Nanobody designs against EssB

Target, ESAT-6 secretion system protein EssB from Streptococcus equi: MKTIIRELLVEDVKGDAEVAYTLLASEHSLFVPSKLEQASDKLILEASLDDVYDWSALETMIVEEKLRHLLNLSELFDQLSDSKFTYSFTPDNLVFNRNAEPRLIFRGIKDQVPPYQPLEPEAFVGTLKSF

Starting nanobody, numbered sequentially along the chain: QVKLQESGGGLVQPGGSLRLSCASSVPVSSFLTMGWYRQAPGKQRELVAGITSGGTTYYADSVKGRFTISRDDAKNTVFLQMNSLTTEDTAVYYCNARRYEGPYLYGYWGQGTQVTVSS

Backbone model:
Amino acid sequence: MKTIIRELLVEDVKGDAEVAYTLLASEHSLFVPSKLEQASDKLILEASLDDVYDWSALETMIVEEKLRHLLNLSELFDQLSDSKFTYSFTPDNLVFNRNAEPRLIFRGIKDQVPPYQPLEPEAFVGTLKSF
Amino acid sequence: QVKLQESGGGLVQPGGSLRLSCASSVPVSSFLTMGWYRQAPGKQRELVAGITSGGTTYYADSVKGRFTISRDDAKNTVFLQMNSLTTEDTAVYYCNARRYEGPYLYGYWGQGTQVTVSS
């Protein structure tokens, strides 16, 4: 089993924290399964990478399969349009399940939680402090 | 590719002891942290014990004084010594390890080992 971890400072969550935590922790079909933990002044978002593949798998596919994945991705974008979520449509925040259906890894919340971006090394040092 | 394999689980009477092992396919020194989680039926997975690359340890309040985490870099293995077991310790125990690969923090998990404490 493999996961990817996003760390946030509790103080960086704006607005009603209970609403934000509920939205971040809720099961949602457009996102991979994830868990939210609070450790001291940090929020730890741990998202499952089980039974998914990333963009690198598309490099070896035939054109028809690449197009199938791109069409499925356009459906994901349409479904997220006007949602409460902020999100990154980048290869590092996107995976596909065994049915070639896209899933986002990390979500943000409009006006409360920024979208996921890979962090600077100093931010990853912060994860050490939470342990 | 990182693989973690737990062993040492089983059936034990209350008051007994078990030693869990987690073998890593890569050097354990490559991880920021390693630790043990457990999940009982119908409950959320909880952190039981952790150890950093620098040797700092953490224990959940429910296991302090009874459980000891340690690591052996030469064997690429992390251990959990569990003493004075009670039925409340019955769960599947999972090994976890975390490290950076580039700018991304990844978690790796074993498949778990069953611990059953029953009279």

All structures were modelled, and the binding outcomes are predictions drawn from them rather than measurements.

Design 1. Computed for Y108S: much weaker binding than the starting nanobody. Tyr108, in the binder's CDR3, had packed against target Lys2, and with serine there the complex had no reliable pose. A tyrosine ring can cover the hydrocarbon part of a lysine side chain, and serine was probably too short to do so.

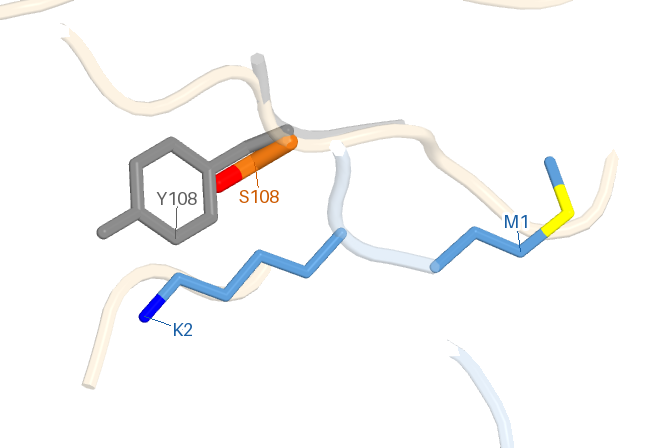
Y108S overlaid on the earlier pose near target Met1 and Lys2, with the old side chain gray, the new one orange and target residues blue. Only one of the repeated predictions is pictured each time, with dashes for its possible hydrogen bonds; the text counts only contacts that most of the models share.

Design 2. The predicted verdict on Y106H was a badly impaired binder. Tyr106 of CDR3 had rested against target Lys2, Ile4 and Leu49, whereas the histidine variant could not be placed with confidence. Histidine kept a ring, but a smaller and more polar one, which likely suited this largely nonpolar patch less well.

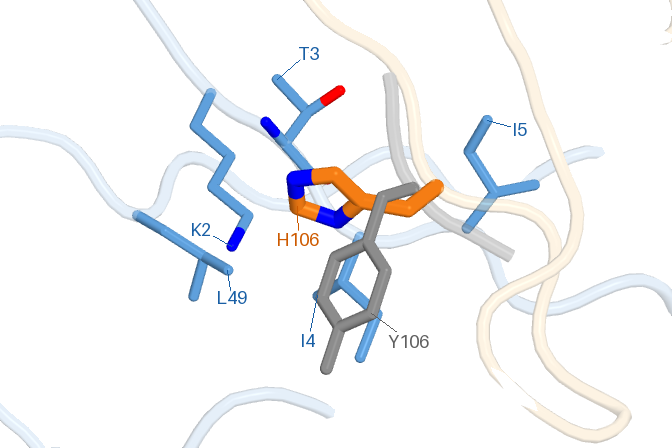
Y106H overlaid on the earlier pose, with target Lys2, Ile4 and Leu49.

Design 3. For L105K/Y108A, modelled binding deteriorated sharply. Binder Leu105 had packed on target Ile5 and shared a backbone hydrogen bond with it, while Tyr108 had covered Lys2. No dependable pose remained. The two swaps were not separated here, though removing the ring at 108 had already been costly in design 1.

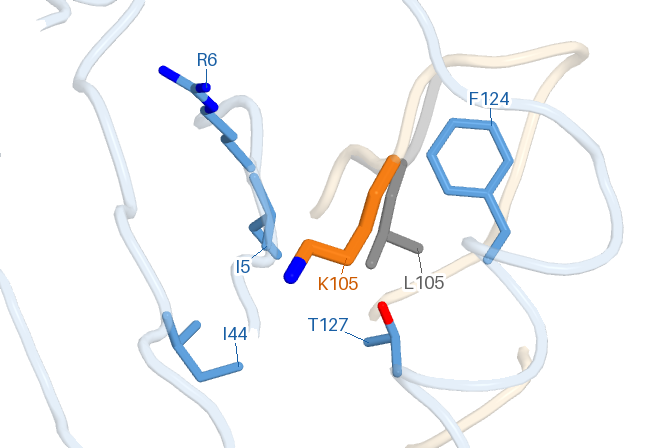
L105K overlaid on the earlier pose, with target Ile5, Arg6 and Ile44.

Design 4. Carrying Y106R, the binder was predicted to fall far short of the current lead, still the starting sequence. The tyrosine's packing on target Lys2, Ile4 and Leu49 gave way to an uncertain pose. Arginine would have brought a flexible, positive side chain next to a lysine and two hydrophobic residues, a plausible mismatch.

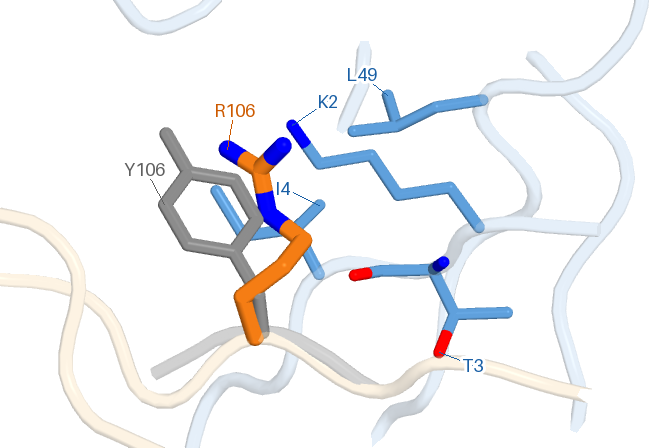
Y106R overlaid on the earlier pose, with target Lys2, Ile4 and Leu49.

Design 5. Under T52N/Y104R, computed affinity moved steeply downward. Thr52 in CDR2 had packed on target Phe131. Tyr104 in CDR3 had lain against Ile4, Asp92 and Pro118 and hydrogen-bonded to Asp92. Arginine can in principle pair with an aspartate, but no convincing complex emerged, and either swap could have been responsible.

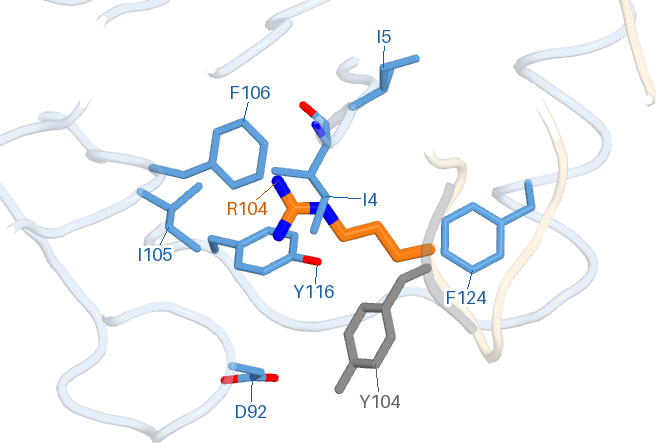
Y104R overlaid on the earlier pose, with target Ile4, Ile5 and Asp92.

Design 6. Against the target, L105A/G107D was expected to perform far worse than the current lead. Binder Leu105 and Gly107 had made backbone hydrogen bonds to target Ile5 and Thr3, an alternating pattern typical of paired strands. The variant had no trustworthy pose. Alanine may have given up packing on Ile5, and aspartate may have crowded the pairing.

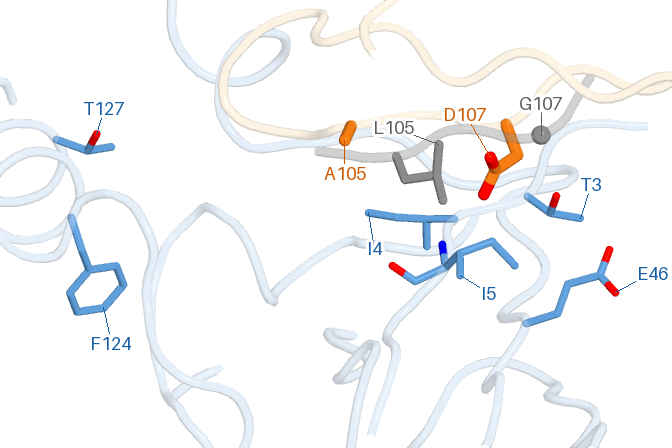
L105A/G107D, with target Thr3, Ile5 and Glu46.

Design 7. The calculation for T33F/Y100A gave much weaker binding. Thr33 in CDR1 had packed on target Phe131, while Tyr100 in CDR3 had only grazed Val125 and Thr127. The variant's placement was unresolved. The bulky phenylalanine may have fitted poorly, or the tyrosine may have supported the loop's shape, but the contacts did not distinguish these possibilities.

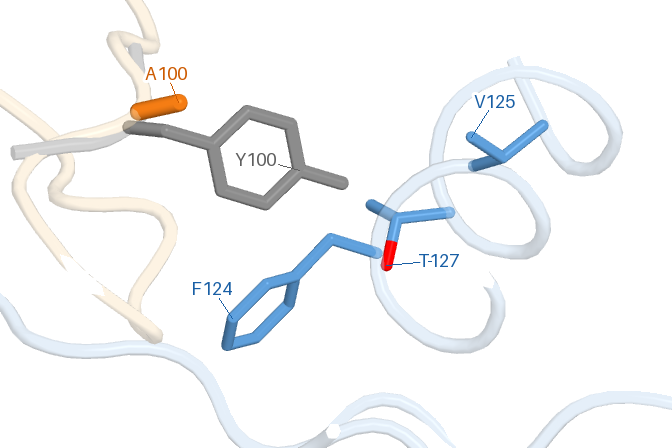
Y100A overlaid on the earlier pose, with target Phe124, Val125 and Thr127.

Design 8. For S29T/L32S, the predicted verdict was an improved binder. Both positions lie in CDR1. Neither serine nor threonine at 29 touched the target consistently, and Ser32 gave up the packing that Leu32 had made on target Leu128. The contacts therefore did not explain the gain, and neither swap could be credited alone. Both were carried forward in the new lead.

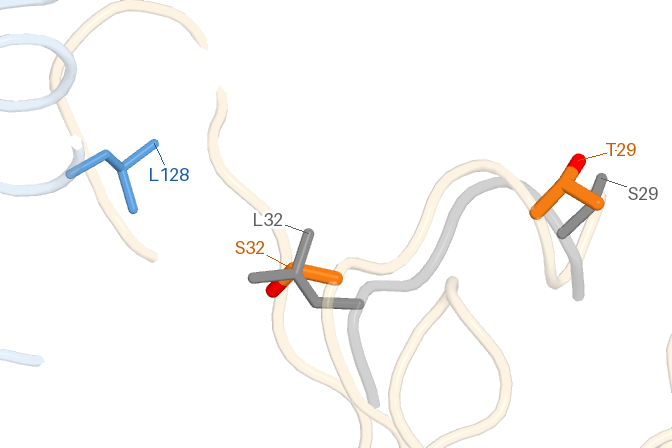
S29T/L32S, with target Leu128.

Design 9. With G107A, predicted binding deteriorated greatly. Binder Ala107 kept the backbone-to-backbone hydrogen bond with target Thr3 but lost the glycine's second hydrogen bond to that residue. Framework residue Trp109 gained a bond to Thr3, which evidently did not compensate. Such a large cost for one methyl group suggested that this spot needed glycine's small size or backbone freedom.

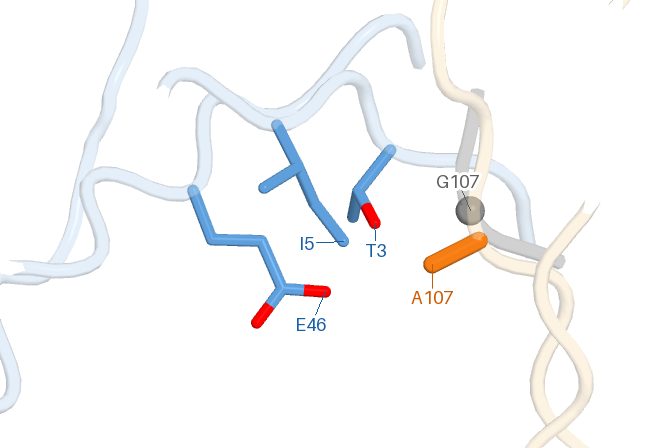
G107A, with target Thr3, Ile5 and Glu46.

Design 10. The binder carrying Y106S underperformed the current lead by a wide margin in the modelling. No credible pose replaced the tyrosine's contacts with target Lys2, Ile4 and Leu49. Serine retained a hydroxyl but no ring, which pointed to the broad aromatic surface as the useful part of Tyr106.

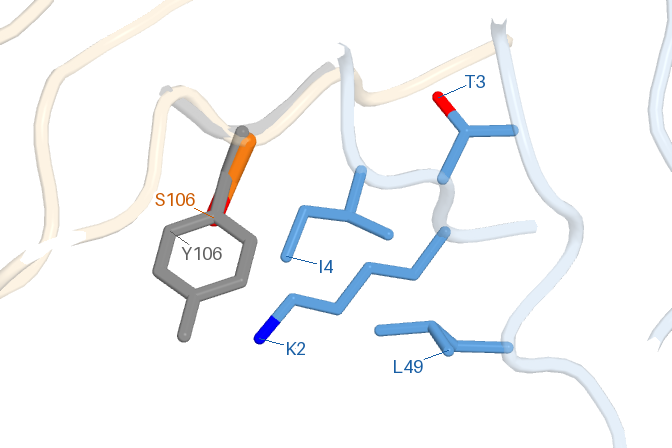
Y106S, with target Lys2, Ile4 and Leu49.

Design 11. Under Y106N, expected affinity dropped heavily, and the complex again lacked a well-defined pose. A short, polar amide probably could not span target Lys2, Ile4 and Leu49 as the binder's tyrosine had. Histidine, arginine, serine and asparagine had now all fared poorly here, consistent with a need for a large, mostly nonpolar ring.

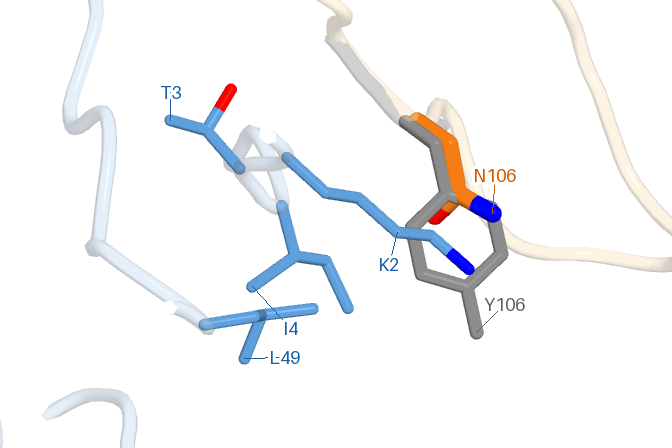
Y106N overlaid on the earlier pose, with target Lys2, Ile4 and Leu49.

Design 12. L105K was predicted to perform better against the target than the current lead. Binder Lys105 preserved both the backbone hydrogen bond and the packing that leucine had made with target Ile5, and it added a salt bridge to Glu7. Its hydrocarbon stem apparently stood in for leucine while its charged tip reached the nearby acid. This implicated Y108A in the loss in design 3, although CDR1 also differed there. The swap joined S29T/L32S in the lead.

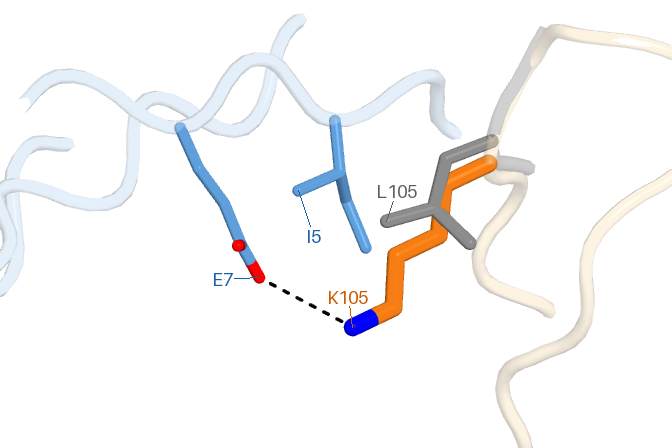
L105K, with target Ile5 and Glu7.

Design 13. Computed for R98E/Y108Q: far weaker binding. Arg98 in CDR3 had packed on target Ile5 and formed a salt bridge with Glu46, and Tyr108 had lain on Lys2. The variant could not be positioned reliably. Glutamate at 98 would have faced a like charge, and glutamine removed the ring at 108, so both swaps were plausible causes.

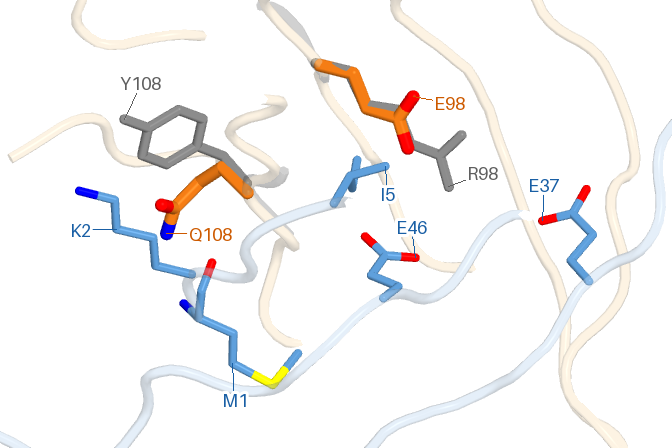
R98E/Y108Q overlaid on the earlier pose, with target Lys2, Ile5, Glu37 and Glu46.

Design 14. The modelled verdict on E101Q/K105I was a severely impaired binder. Glu101 in CDR3 had only brushed target Lys2, whereas Lys105 had engaged Ile5 and Glu7. Isoleucine could not supply the salt bridge, but leucine had held a pose without one and this variant did not. Isoleucine's branching near the backbone, or the lost charge at 101, may have contributed.

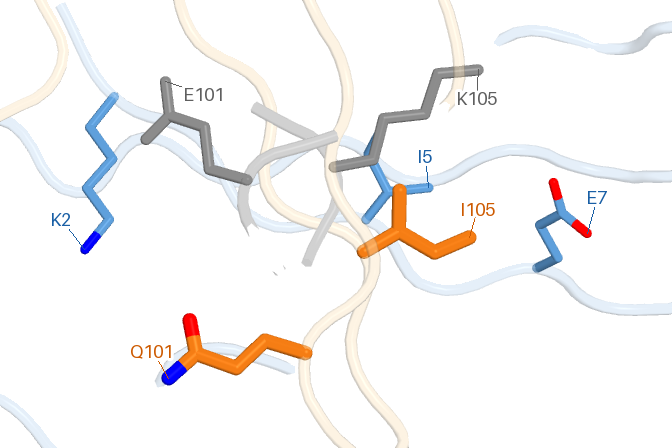
E101Q/K105I, with target Lys2, Ile5 and Glu7.

Design 15. For K105L/G107T, predicted binding fell away sharply, with no settled pose. Restoring leucine removed the charge that had paired with target Glu7, and threonine replaced the glycine bonded to Thr3. The variant differed from design 8 only by G107T, so the lost pose pointed to threonine, whose branched side chain likely disturbed the backbone pairing.

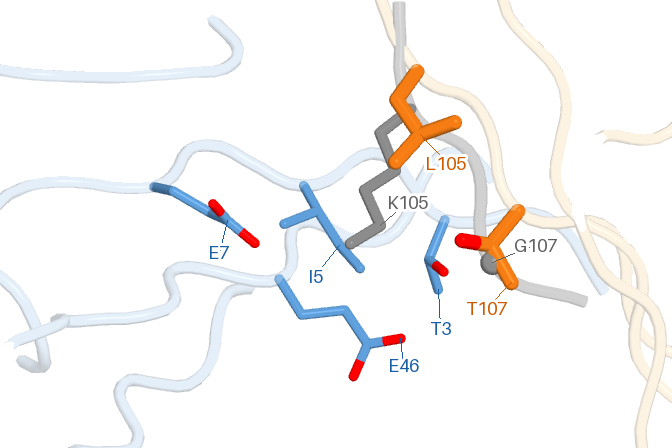
K105L/G107T, with target Thr3, Ile5, Glu7 and Glu46.

Design 16. Carrying E101D/G107Y, the binder was computed to trail the current lead badly. Binder Glu101 had made only marginal contact with target Lys2, while Gly107 had bonded twice to Thr3. The variant's pose was indeterminate. Since even alanine had been costly at 107, the large ring was the likelier cause, though the shorter acid at 101 was not tested alone.

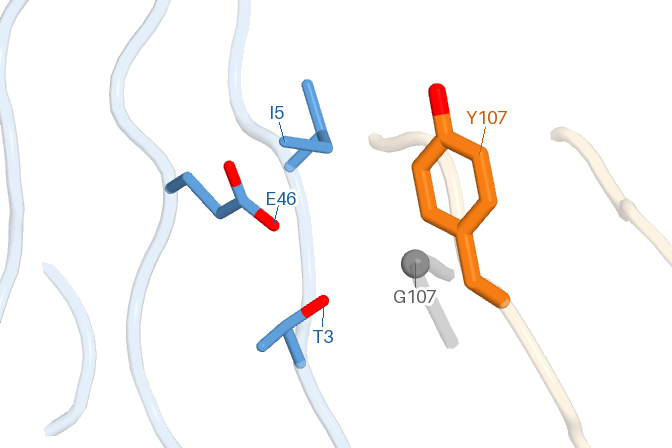
G107Y, with target Thr3, Ile5 and Glu46.

Design 17. Under G107K/Y108W, modelled affinity declined steeply. Binder Gly107 had paired with target Thr3 and Tyr108 had packed on Lys2, but the variant yielded no reliable arrangement. Lysine at 107 fitted the pattern of every side chain tried there being unfavorable. That left open whether tryptophan alone could have served at 108.

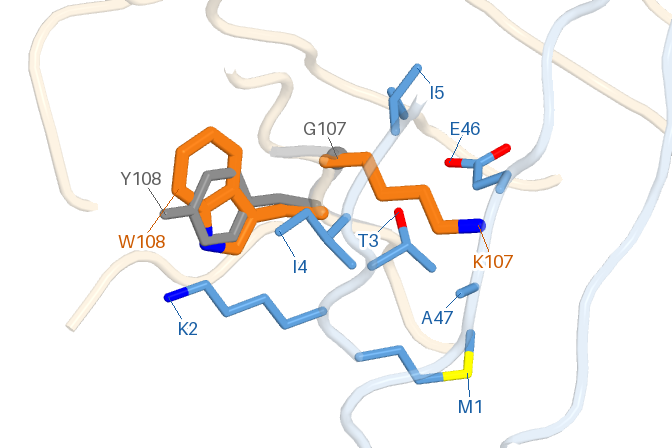
G107K/Y108W overlaid on the earlier pose, with target Lys2, Thr3, Ile5 and Glu46.

The best overall was design 12, carrying S29T/L32S/L105K. It was predicted to bind far better than the starting nanobody, with moderate confidence in its modelled interface.

Final sequence: QVKLQESGGGLVQPGGSLRLSCASSVPVTSFSTMGWYRQAPGKQRELVAGITSGGTTYYADSVKGRFTISRDDAKNTVFLQMNSLTTEDTAVYYCNARRYEGPYKYGYWGQGTQVTVSS

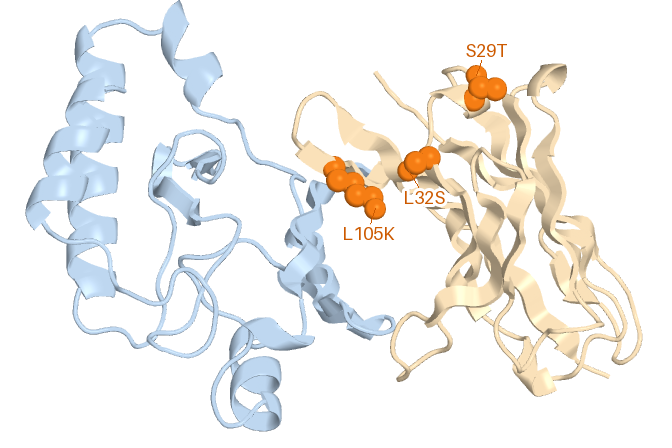
The whole final complex, with the target pale blue, the binder pale orange and the side chains that differ from the start as orange spheres.

The predictions favored a binder that ran CDR3 and the adjoining framework along the target's first strand, with backbone hydrogen bonds from Lys105 to Ile5, Gly107 to Thr3 and Trp109 to Met1. They favored glycine at 107, tyrosine at 106 against target Lys2, Ile4 and Leu49, and tyrosine at 108 against Lys2. Long, positive side chains suited binder positions 98 and 105, where they packed on target Ile5 and reached Glu46 and Glu7, respectively. Binder Tyr104 packed on and hydrogen-bonded to target Asp92, and Trp109 did the same with Glu46 while also covering Met1, though neither was swapped alone. In CDR1, the leucine contact with target Leu128 appeared dispensable. The modelling argued against any side chain at 107, smaller or more polar replacements for the tyrosines at 106 and 108, and, less certainly, an acid at 98 facing target Glu46.